# Tuning a minibinder against a minor tail protein

The target is a minor tail protein, or possibly one domain of it.

Target sequence: MAVTAGIYPKMFESALLEEIKLDTDTVKVMLCTSASNAYSGRNTVKYKADVTNEVTGTGYTAGGVTLSGTRISSATGAVYTFDFSTDPVWTTSTITARYAVFYDDTPTNKPLLVWWDFGQDEISSSGNFTLTLSASGIFTLTAS

Starting binder, 63 residues: SLEIEPPREGESELAVIDRTLRETGALIAEKGDEAARYVEAEPETDADGNPFEVIRYFRPEDR

Here is the predicted structure of the unmutated complex.
């Protein structure tokens, strides 16, 4: 089962209104259960508070974790990449999650950026729950 | 049509990303459903199976 991902369409409205500033804002990722609207509502939700059924469990704090390490932007030819150098992890956790939701934590309303669908429940049991970021970043912008 | 312009004097690559996303938002607001002729967001998977998203910009003549 492959992990799939997508941009929340309302992210572009948030960008237009200058709500998000990826050069300096704190970005977080939270986990959501299979009951969440993280995917099914993807075309209508705009802010963290619009997303339901955030995970609970040992080793998980509401809001998720901050993306850390070096904030990476790179340009190779006509491709611009947005990334962070450190994979997010919940250590010593006992949780079950279906979705990961990336959002901008700095604005009061916390605009949504990207969703991941693991395609199935993923489980940790007193262990690490790790999201492996792609070498191509969280997203890229490419001119055709 | 929207293109990704190179960094302006003193502008970081992150600032280019922020500027381009803002311009994408403006395009969508202006064009509505027609914005799909100029921009797409496509899911991708790297060689290790890890997901990333590609926001791709087109000139109308290339669609």

The target's site includes a hydrophobic patch (Ile7, Met11, Phe12, Tyr80, Phe82, Phe139 and Leu141), a strand edge running from Ile138 toward Ser144, and a loop around Ser74. The binder lays its first helix across the patch and pairs its second strand with that edge. All structures and binding outcomes here are computed predictions, not measurements.

Each variant is built on the running best, which at first is the starting binder. Substitutions always refer to binder positions.

## The helix face and its flanks

The first variant combines A29F and Y57L. In the binder's helix, Ala29 only grazes target Leu16, while Tyr57 in its second strand forms backbone hydrogen bonds with target Thr142 and Ser144. With both substitutions in place, the binder is predicted to underperform the running best by a wide margin. No reliable bound arrangement emerges, so contacts cannot explain the loss, and either change could be responsible.

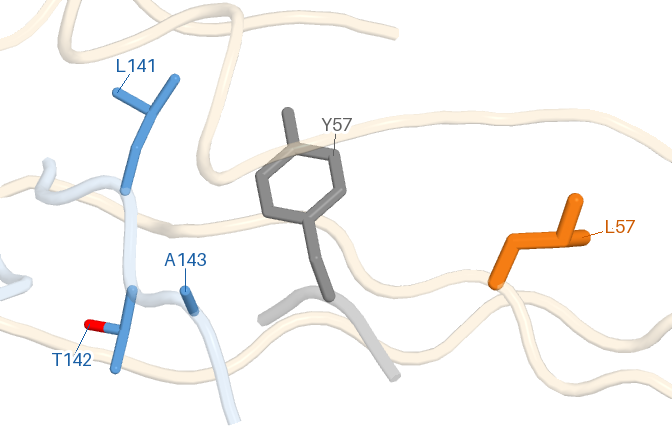
Y57L near target Leu141, Thr142 and Ala143, overlaid on the earlier pose, with the old side chain gray, the new one orange and target residues blue. Here and below, any dashes link polar atoms that lie close in one sampled model; only those that persist from model to model count as bonds in the text.

Next come I17W and V54Y. The binder's helix sets Ile17 against target Tyr80, Phe82, Phe139 and Leu141, whereas its strand residue Val54 just brushes target Thr140 and Thr142. Predicted affinity for this variant goes down sharply, and its placement on the target becomes uncertain. Tryptophan may be too large for a space walled by aromatic rings, although V54Y could also contribute.

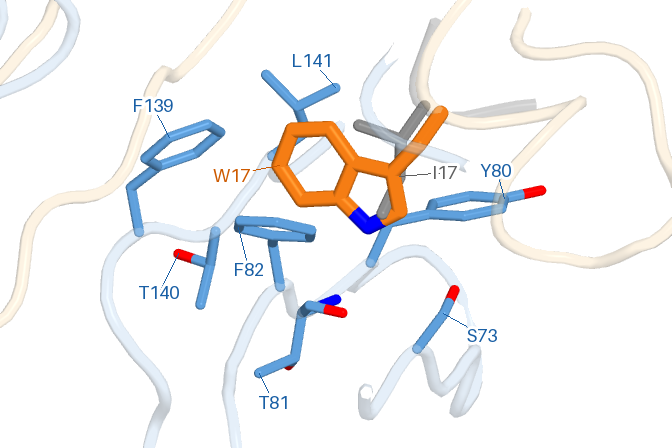
I17W among target Tyr80, Phe82, Phe139 and Leu141.

I4Q and E5R alter the binder's N-terminal loop. Its Ile4 rests on target Tyr80, Leu141, Thr142 and Ala143, and its Glu5 hardly reaches target Tyr80. The pair yields a much looser predicted binder, with no dependable docking position. Putting a polar amide on a largely nonpolar surface is a plausible cause, but it cannot be separated from the charge reversal next door.

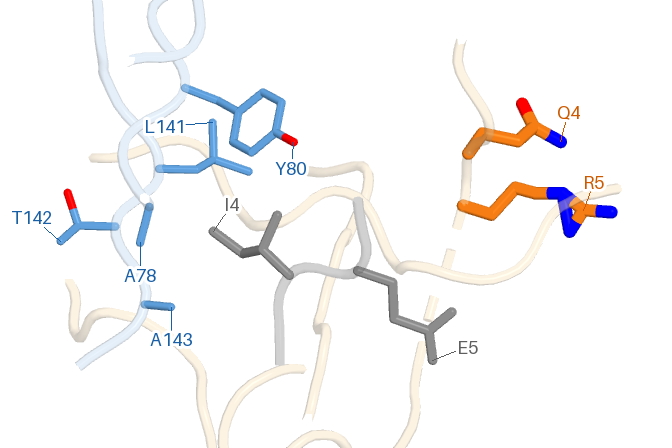
I4Q and E5R, overlaid on the earlier pose, beside target Ala78, Tyr80 and Leu141.

E44R reverses a charge in the binder's first strand, where Glu44 has no lasting contact with the target. On assessment, the binder is predicted to perform about like the running best, and the substitution is not kept. Arg44 also stays clear of the target, though binder Arg56 now meets target Ser144. Charge probably matters little at this distance from the interface.

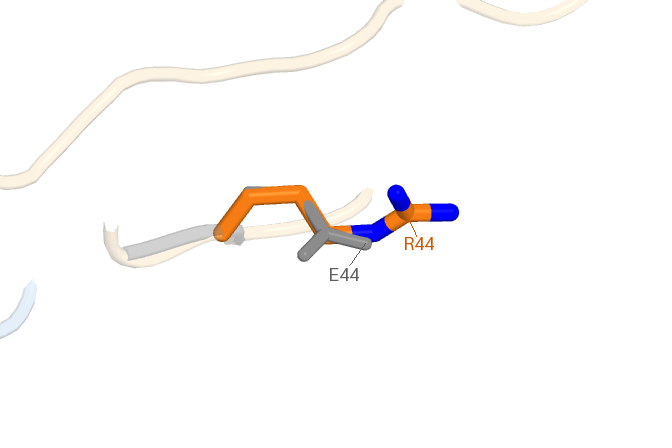
E44R, with no target residue near enough to be drawn.

## The target's loop and the paired strands

E13I changes a residue near the start of the binder's helix. Glu13 lies against target Ser74, Ala75 and Tyr80 and hydrogen-bonds to the Ala75 backbone. With E13I in place, the binder falls far short of the running best in predicted binding and can no longer be placed with confidence. A short, branched hydrocarbon is likely a poor partner for a loop that offers polar backbone groups.

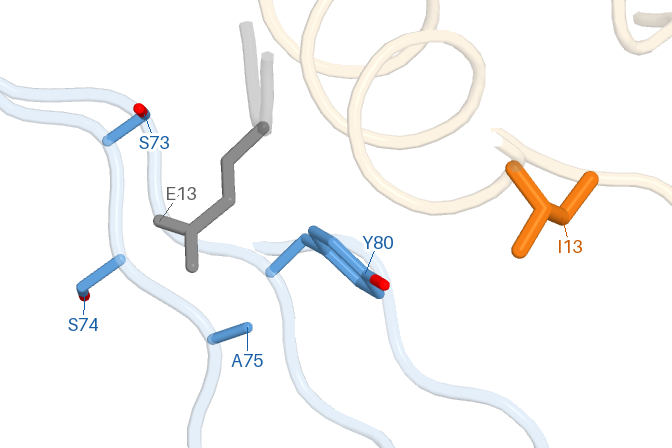
E13I, overlaid on the earlier pose, next to target Ser74, Ala75 and Tyr80.

E53N shortens and neutralizes a side chain in the binder's second strand. Glu53 touches target Gly6, Ile7 and Phe139, hydrogen-bonds to the Gly6 backbone, and pairs its own backbone with target Ile138 and Thr140. Predicted affinity for the E53N variant goes up, making it the running best.

Asn53 keeps the strand pairing and sits against target Ala5, Gly6 and Ile7. Binder Ile55 gains contact with target Phe139, and binder Arg56 with target Thr142. Meanwhile, binder Ile4 leaves target Ala143 and binder Glu13 loses its bond to target Ala75. A compact, neutral amide probably costs less to bury than a carboxylate and may let the strand settle more closely.

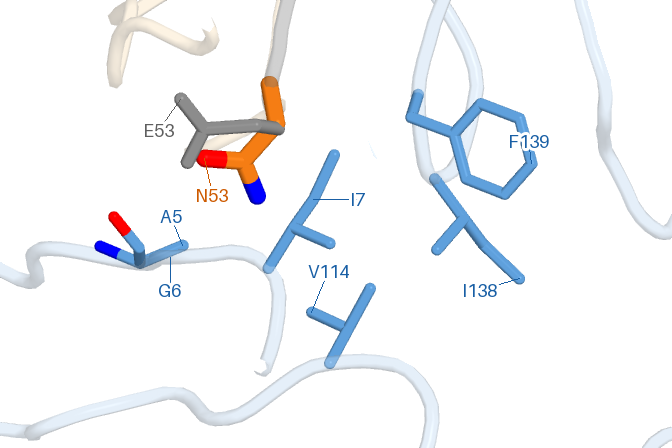
E53N beside target Ala5, Gly6, Ile7, Ile138 and Phe139.

Farther along that strand is I55W. Binder Ile55 nestles among target Ile7, Phe12, Phe139 and Leu141, its backbone bonded to target Thr140 and Thr142. I55W yields a far looser binder in the prediction, and no trustworthy complex is found. The bulky indole ring probably cannot fit without prying the paired strands apart.

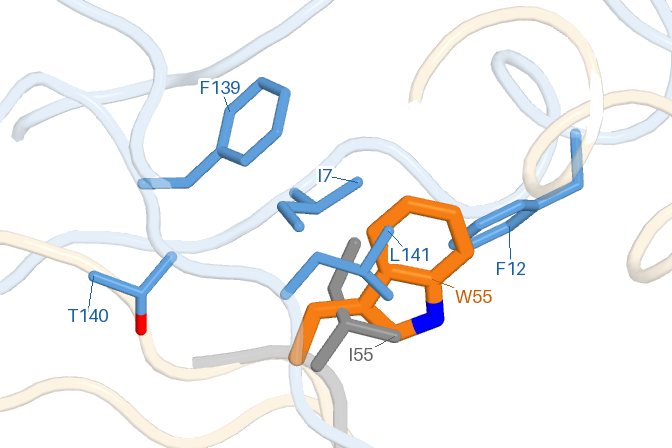
I55W among target Ile7, Phe12, Phe139 and Leu141.

E13R returns to the helix, where binder Glu13 now touches target Ser74, Ala75 and Tyr80 without a hydrogen bond. Once assessed, this binder is predicted to outperform the running best, so E13R is carried forward with E53N. Arg13 hydrogen-bonds to the backbones of target Ser74, Gly77 and Val79 and to the Ser74 side chain, while leaning on target Thr76 and Tyr80. Arginine is long and ends in a group rich in hydrogen-bond donors, which likely suits the loop's carbonyl oxygens. Glutamate normally can only accept such bonds.

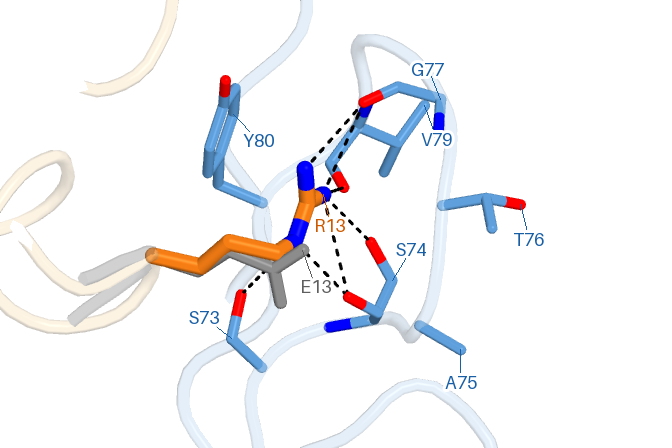
E13R alongside target Ser74, Thr76, Gly77, Val79 and Tyr80.

## Around target Phe12 and Tyr80

T24S removes a methyl group from binder Thr24, a helix residue resting on target Phe12. With T24S in place, the binder is predicted to do much worse than the running best, and its bound position is unresolved. The methyl may provide close packing against the aromatic ring, though the contacts alone do not explain so large an effect.

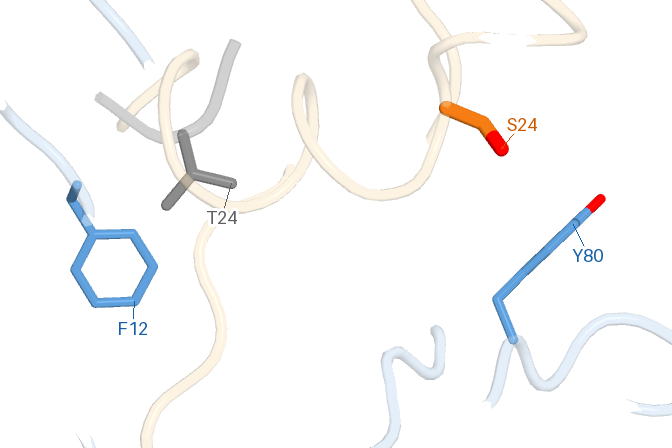
T24S, overlaid on the earlier pose, with target Phe12 and Tyr80.

R13Y replaces the binder's arginine that bonds to target Ser74, Gly77 and Val79 and touches target Thr76 and Tyr80. Predicted affinity for the R13Y variant goes down. Tyr13 retains only the contact with target Tyr80. A rigid ring tipped with a hydroxyl apparently cannot reproduce arginine's network of bonds to the loop.

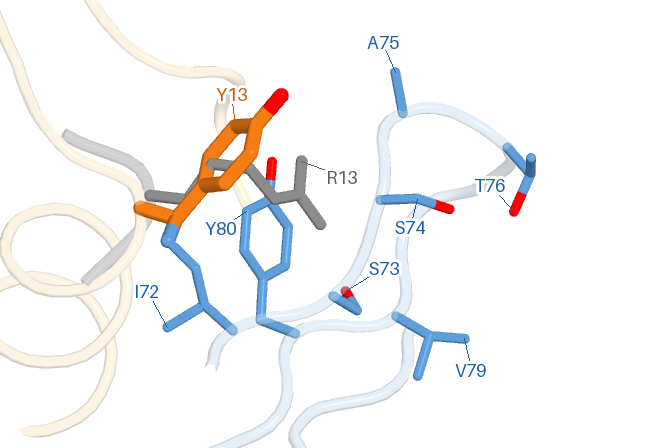
R13Y near target Ser74, Thr76, Val79 and Tyr80.

L2P and A41I arrive together. Binder Leu2, in the N-terminal loop, makes no persistent target contact, and binder Ala41, in the first strand, only skims target Ile7. The pair yields a tighter predicted binder, and both substitutions join the running best.

Pro2 remains off the target, while Ile41 reaches target Ile7 and Phe12. Binder Asn53 gains a hydrogen bond to the backbone of target Ala5, and binder Ile17 loses contact with target Phe139. Filling space at the rim of the hydrophobic patch is the most visible explanation, but proline could also help by stiffening the loop, and neither change is tested alone.

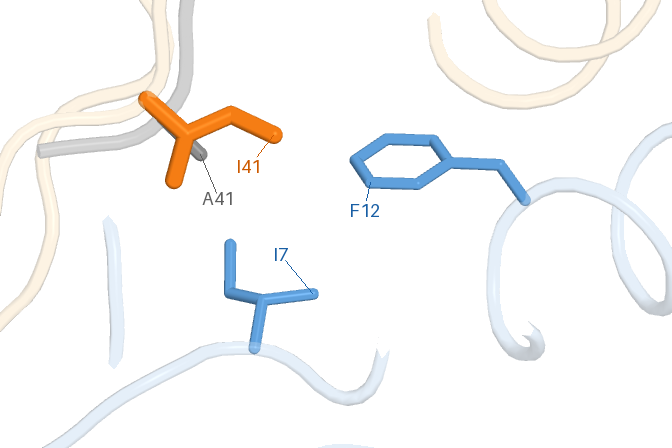
A41I next to target Ile7 and Phe12.

I4F enlarges binder Ile4, which lies on target Tyr80, Leu141 and Thr142. On assessment, the binder is predicted to underperform the running best. Phe4 keeps those neighbors and adds target Ala78 and Ala143, but binder Arg13 loses its bonds to the target's Ser74 side chain and Val79 backbone. Both binder residues touch target Tyr80, so the larger ring may disturb the arginine. Added packing in one place can cost polar contacts nearby.

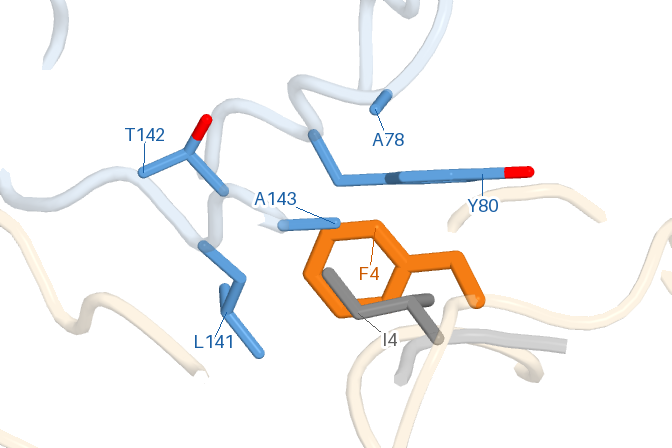
I4F with target Ala78, Tyr80, Leu141, Thr142 and Ala143.

I4M and N53L change separate parts of the interface. Binder Ile4 touches target Tyr80, Leu141 and Thr142, while binder Asn53 bonds to the backbones of target Ala5 and Gly6 and contacts target Ile7. Predicted affinity for this variant drops steeply.

Met4 keeps target Tyr80 but trades Leu141 and Thr142 for Gly77 and Ala78. Leu53 preserves the strand pairing and reaches target Phe139, yet its side chain cannot hydrogen-bond. Binder Arg13 loses the same bonds as with I4F, and helix packing around target Phe139 shifts. Lost polar contacts at both sites may explain the result, with each substitution's share unknown.

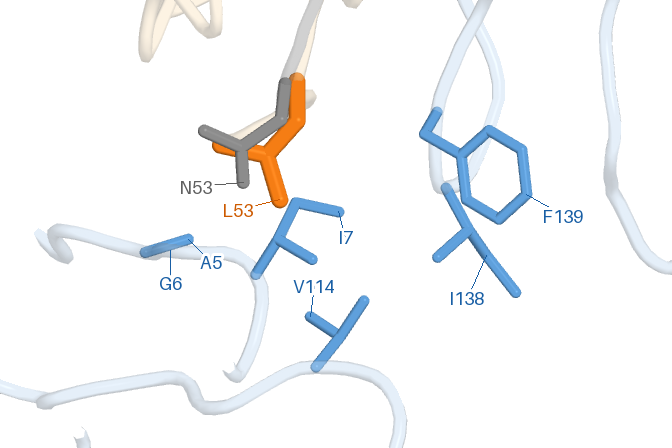
N53L beside target Ala5, Gly6, Ile7 and Phe139.

T24L puts a larger, nonpolar side chain where binder Thr24 meets target Phe12. With T24L in place, the binder is expected to underperform the running best. Leu24 still touches that ring, but target Phe139 now contacts binder Ile17 instead of Leu21, and binder Tyr57 loses target Leu141. Taken with T24S, this suggests a space sized for threonine, which serine underfills and leucine crowds.

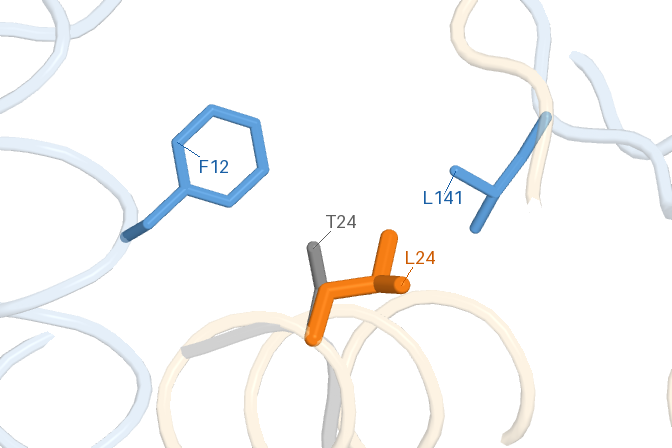
T24L with target Phe12 and Leu141.

## The binder's loops and second strand

P6M comes with I55F. Pro6, in the binder's N-terminal loop, lightly brushes target Tyr80, and binder Ile55 sits among target Ile7, Phe12, Phe139 and Leu141. Together they yield a much looser predicted binder.

Met6 remains marginal to the interface. Phe55 keeps the old contacts and adds target Met11, which binder Leu21 loses. Binder Ile17 regains target Phe139, while binder Arg13 again gives up bonds to the target's Ser74 side chain and Val79 backbone. The ring may crowd the patch, and removing proline may loosen the loop.

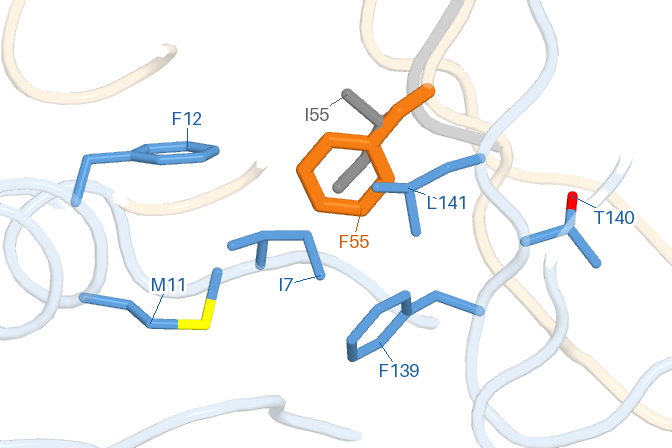
I55F among target Ile7, Met11, Phe12, Phe139 and Leu141.

P7R replaces the adjacent binder Pro7, which also has only a glancing contact with target Tyr80. When assessed, this binder trails the running best in predicted binding. Arg7 adds no substantial contact. Binder Arg13 picks up target Ser73 but loses its bonds to the target's Ser74 side chain and Val79 backbone. The proline may act indirectly, holding the binder's loop in a shape that supports Arg13.

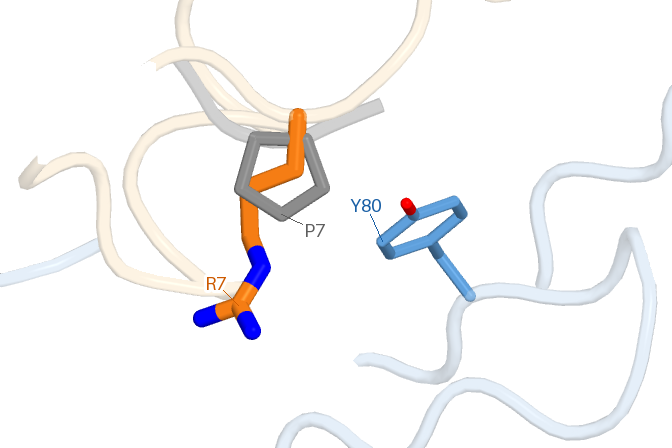
P7R near target Tyr80.

I55F appears again, now with F58L. Binder Ile55 occupies the hydrophobic patch, and binder Phe58, in the loop after the strand, rests on target Ser144. With both in place, the binder is predicted to fall well below the running best.

Phe55 touches the same residues as isoleucine, while Leu58 scarcely reaches target Ser144. Binder Ile17 regains target Phe139, and binder Asn53 loses its bond to target Ala5. I55F is never isolated, but both of its pairings agree with I55W in suggesting that aromatic bulk fits poorly here.

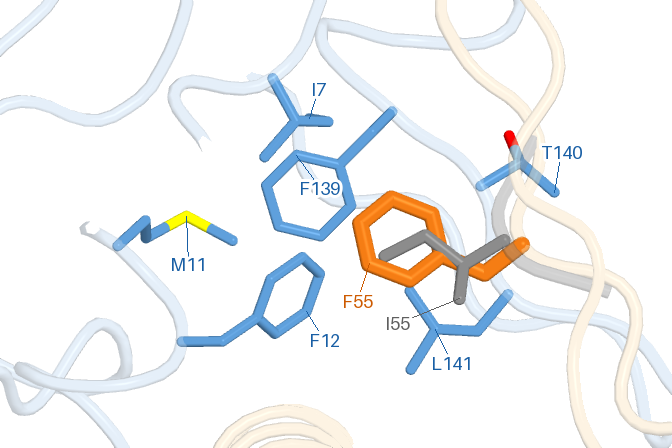
I55F with target Ile7, Met11, Phe12, Phe139, Thr140 and Leu141.

V16A and N53R alter the helix and second strand. Binder Val16 leans on target Tyr80, and binder Asn53 sits by target Gly6 and Ile7, bonding to the backbones of target Ala5 and Gly6. Predicted affinity for this variant goes down greatly, and no convincing bound structure is obtained. Alanine may leave a gap at the tyrosine, arginine may be too long and charged for asparagine's niche, or both.

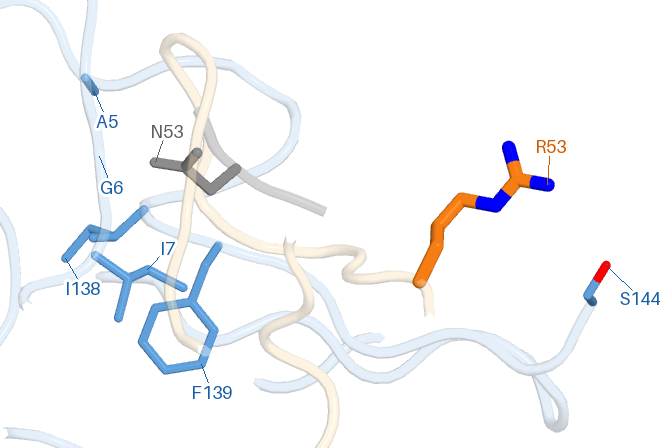
N53R, overlaid on the earlier pose, near target Ala5, Gly6, Ile7 and Phe139.

## The interface as a whole

The best design carries L2P, E13R, A41I and E53N. It is predicted to bind far better than the starting binder, and its interface is modelled with confidence.

Final sequence: SPEIEPPREGESRLAVIDRTLRETGALIAEKGDEAARYVEIEPETDADGNPFNVIRYFRPEDR

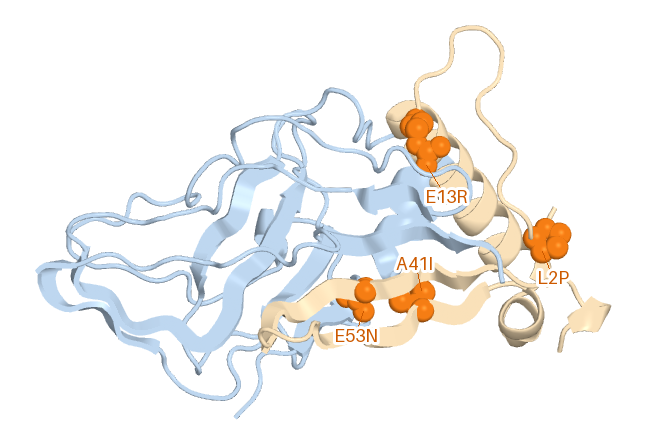
The final complex, with the target pale blue, the binder pale orange and side chains that differ from the start shown as orange spheres.

The predictions favor a binder that pairs with the target's strand edge through the backbones of positions 53, 55 and 57, and covers the hydrophobic patch with closely fitting side chains. That means isoleucine at binder positions 4 and 55, threonine at 24, and probably isoleucine at 17 and 41 and valine at 16, where the evidence comes from paired substitutions. Binder Leu21 and Ile28 also cover the patch but are never varied.

At the polar margins, the predictions favor hydrogen-bond donors that reach the target's backbone: a long arginine at binder position 13 and a compact, neutral asparagine at 53. They disfavor aromatic bulk at binder positions 4, 55 and possibly 17, shrinking or enlarging Thr24, and replacing Pro7. Above all, they argue against adding hydrophobic contact at the expense of the hydrogen bonds made by the binder's Arg13 and Asn53.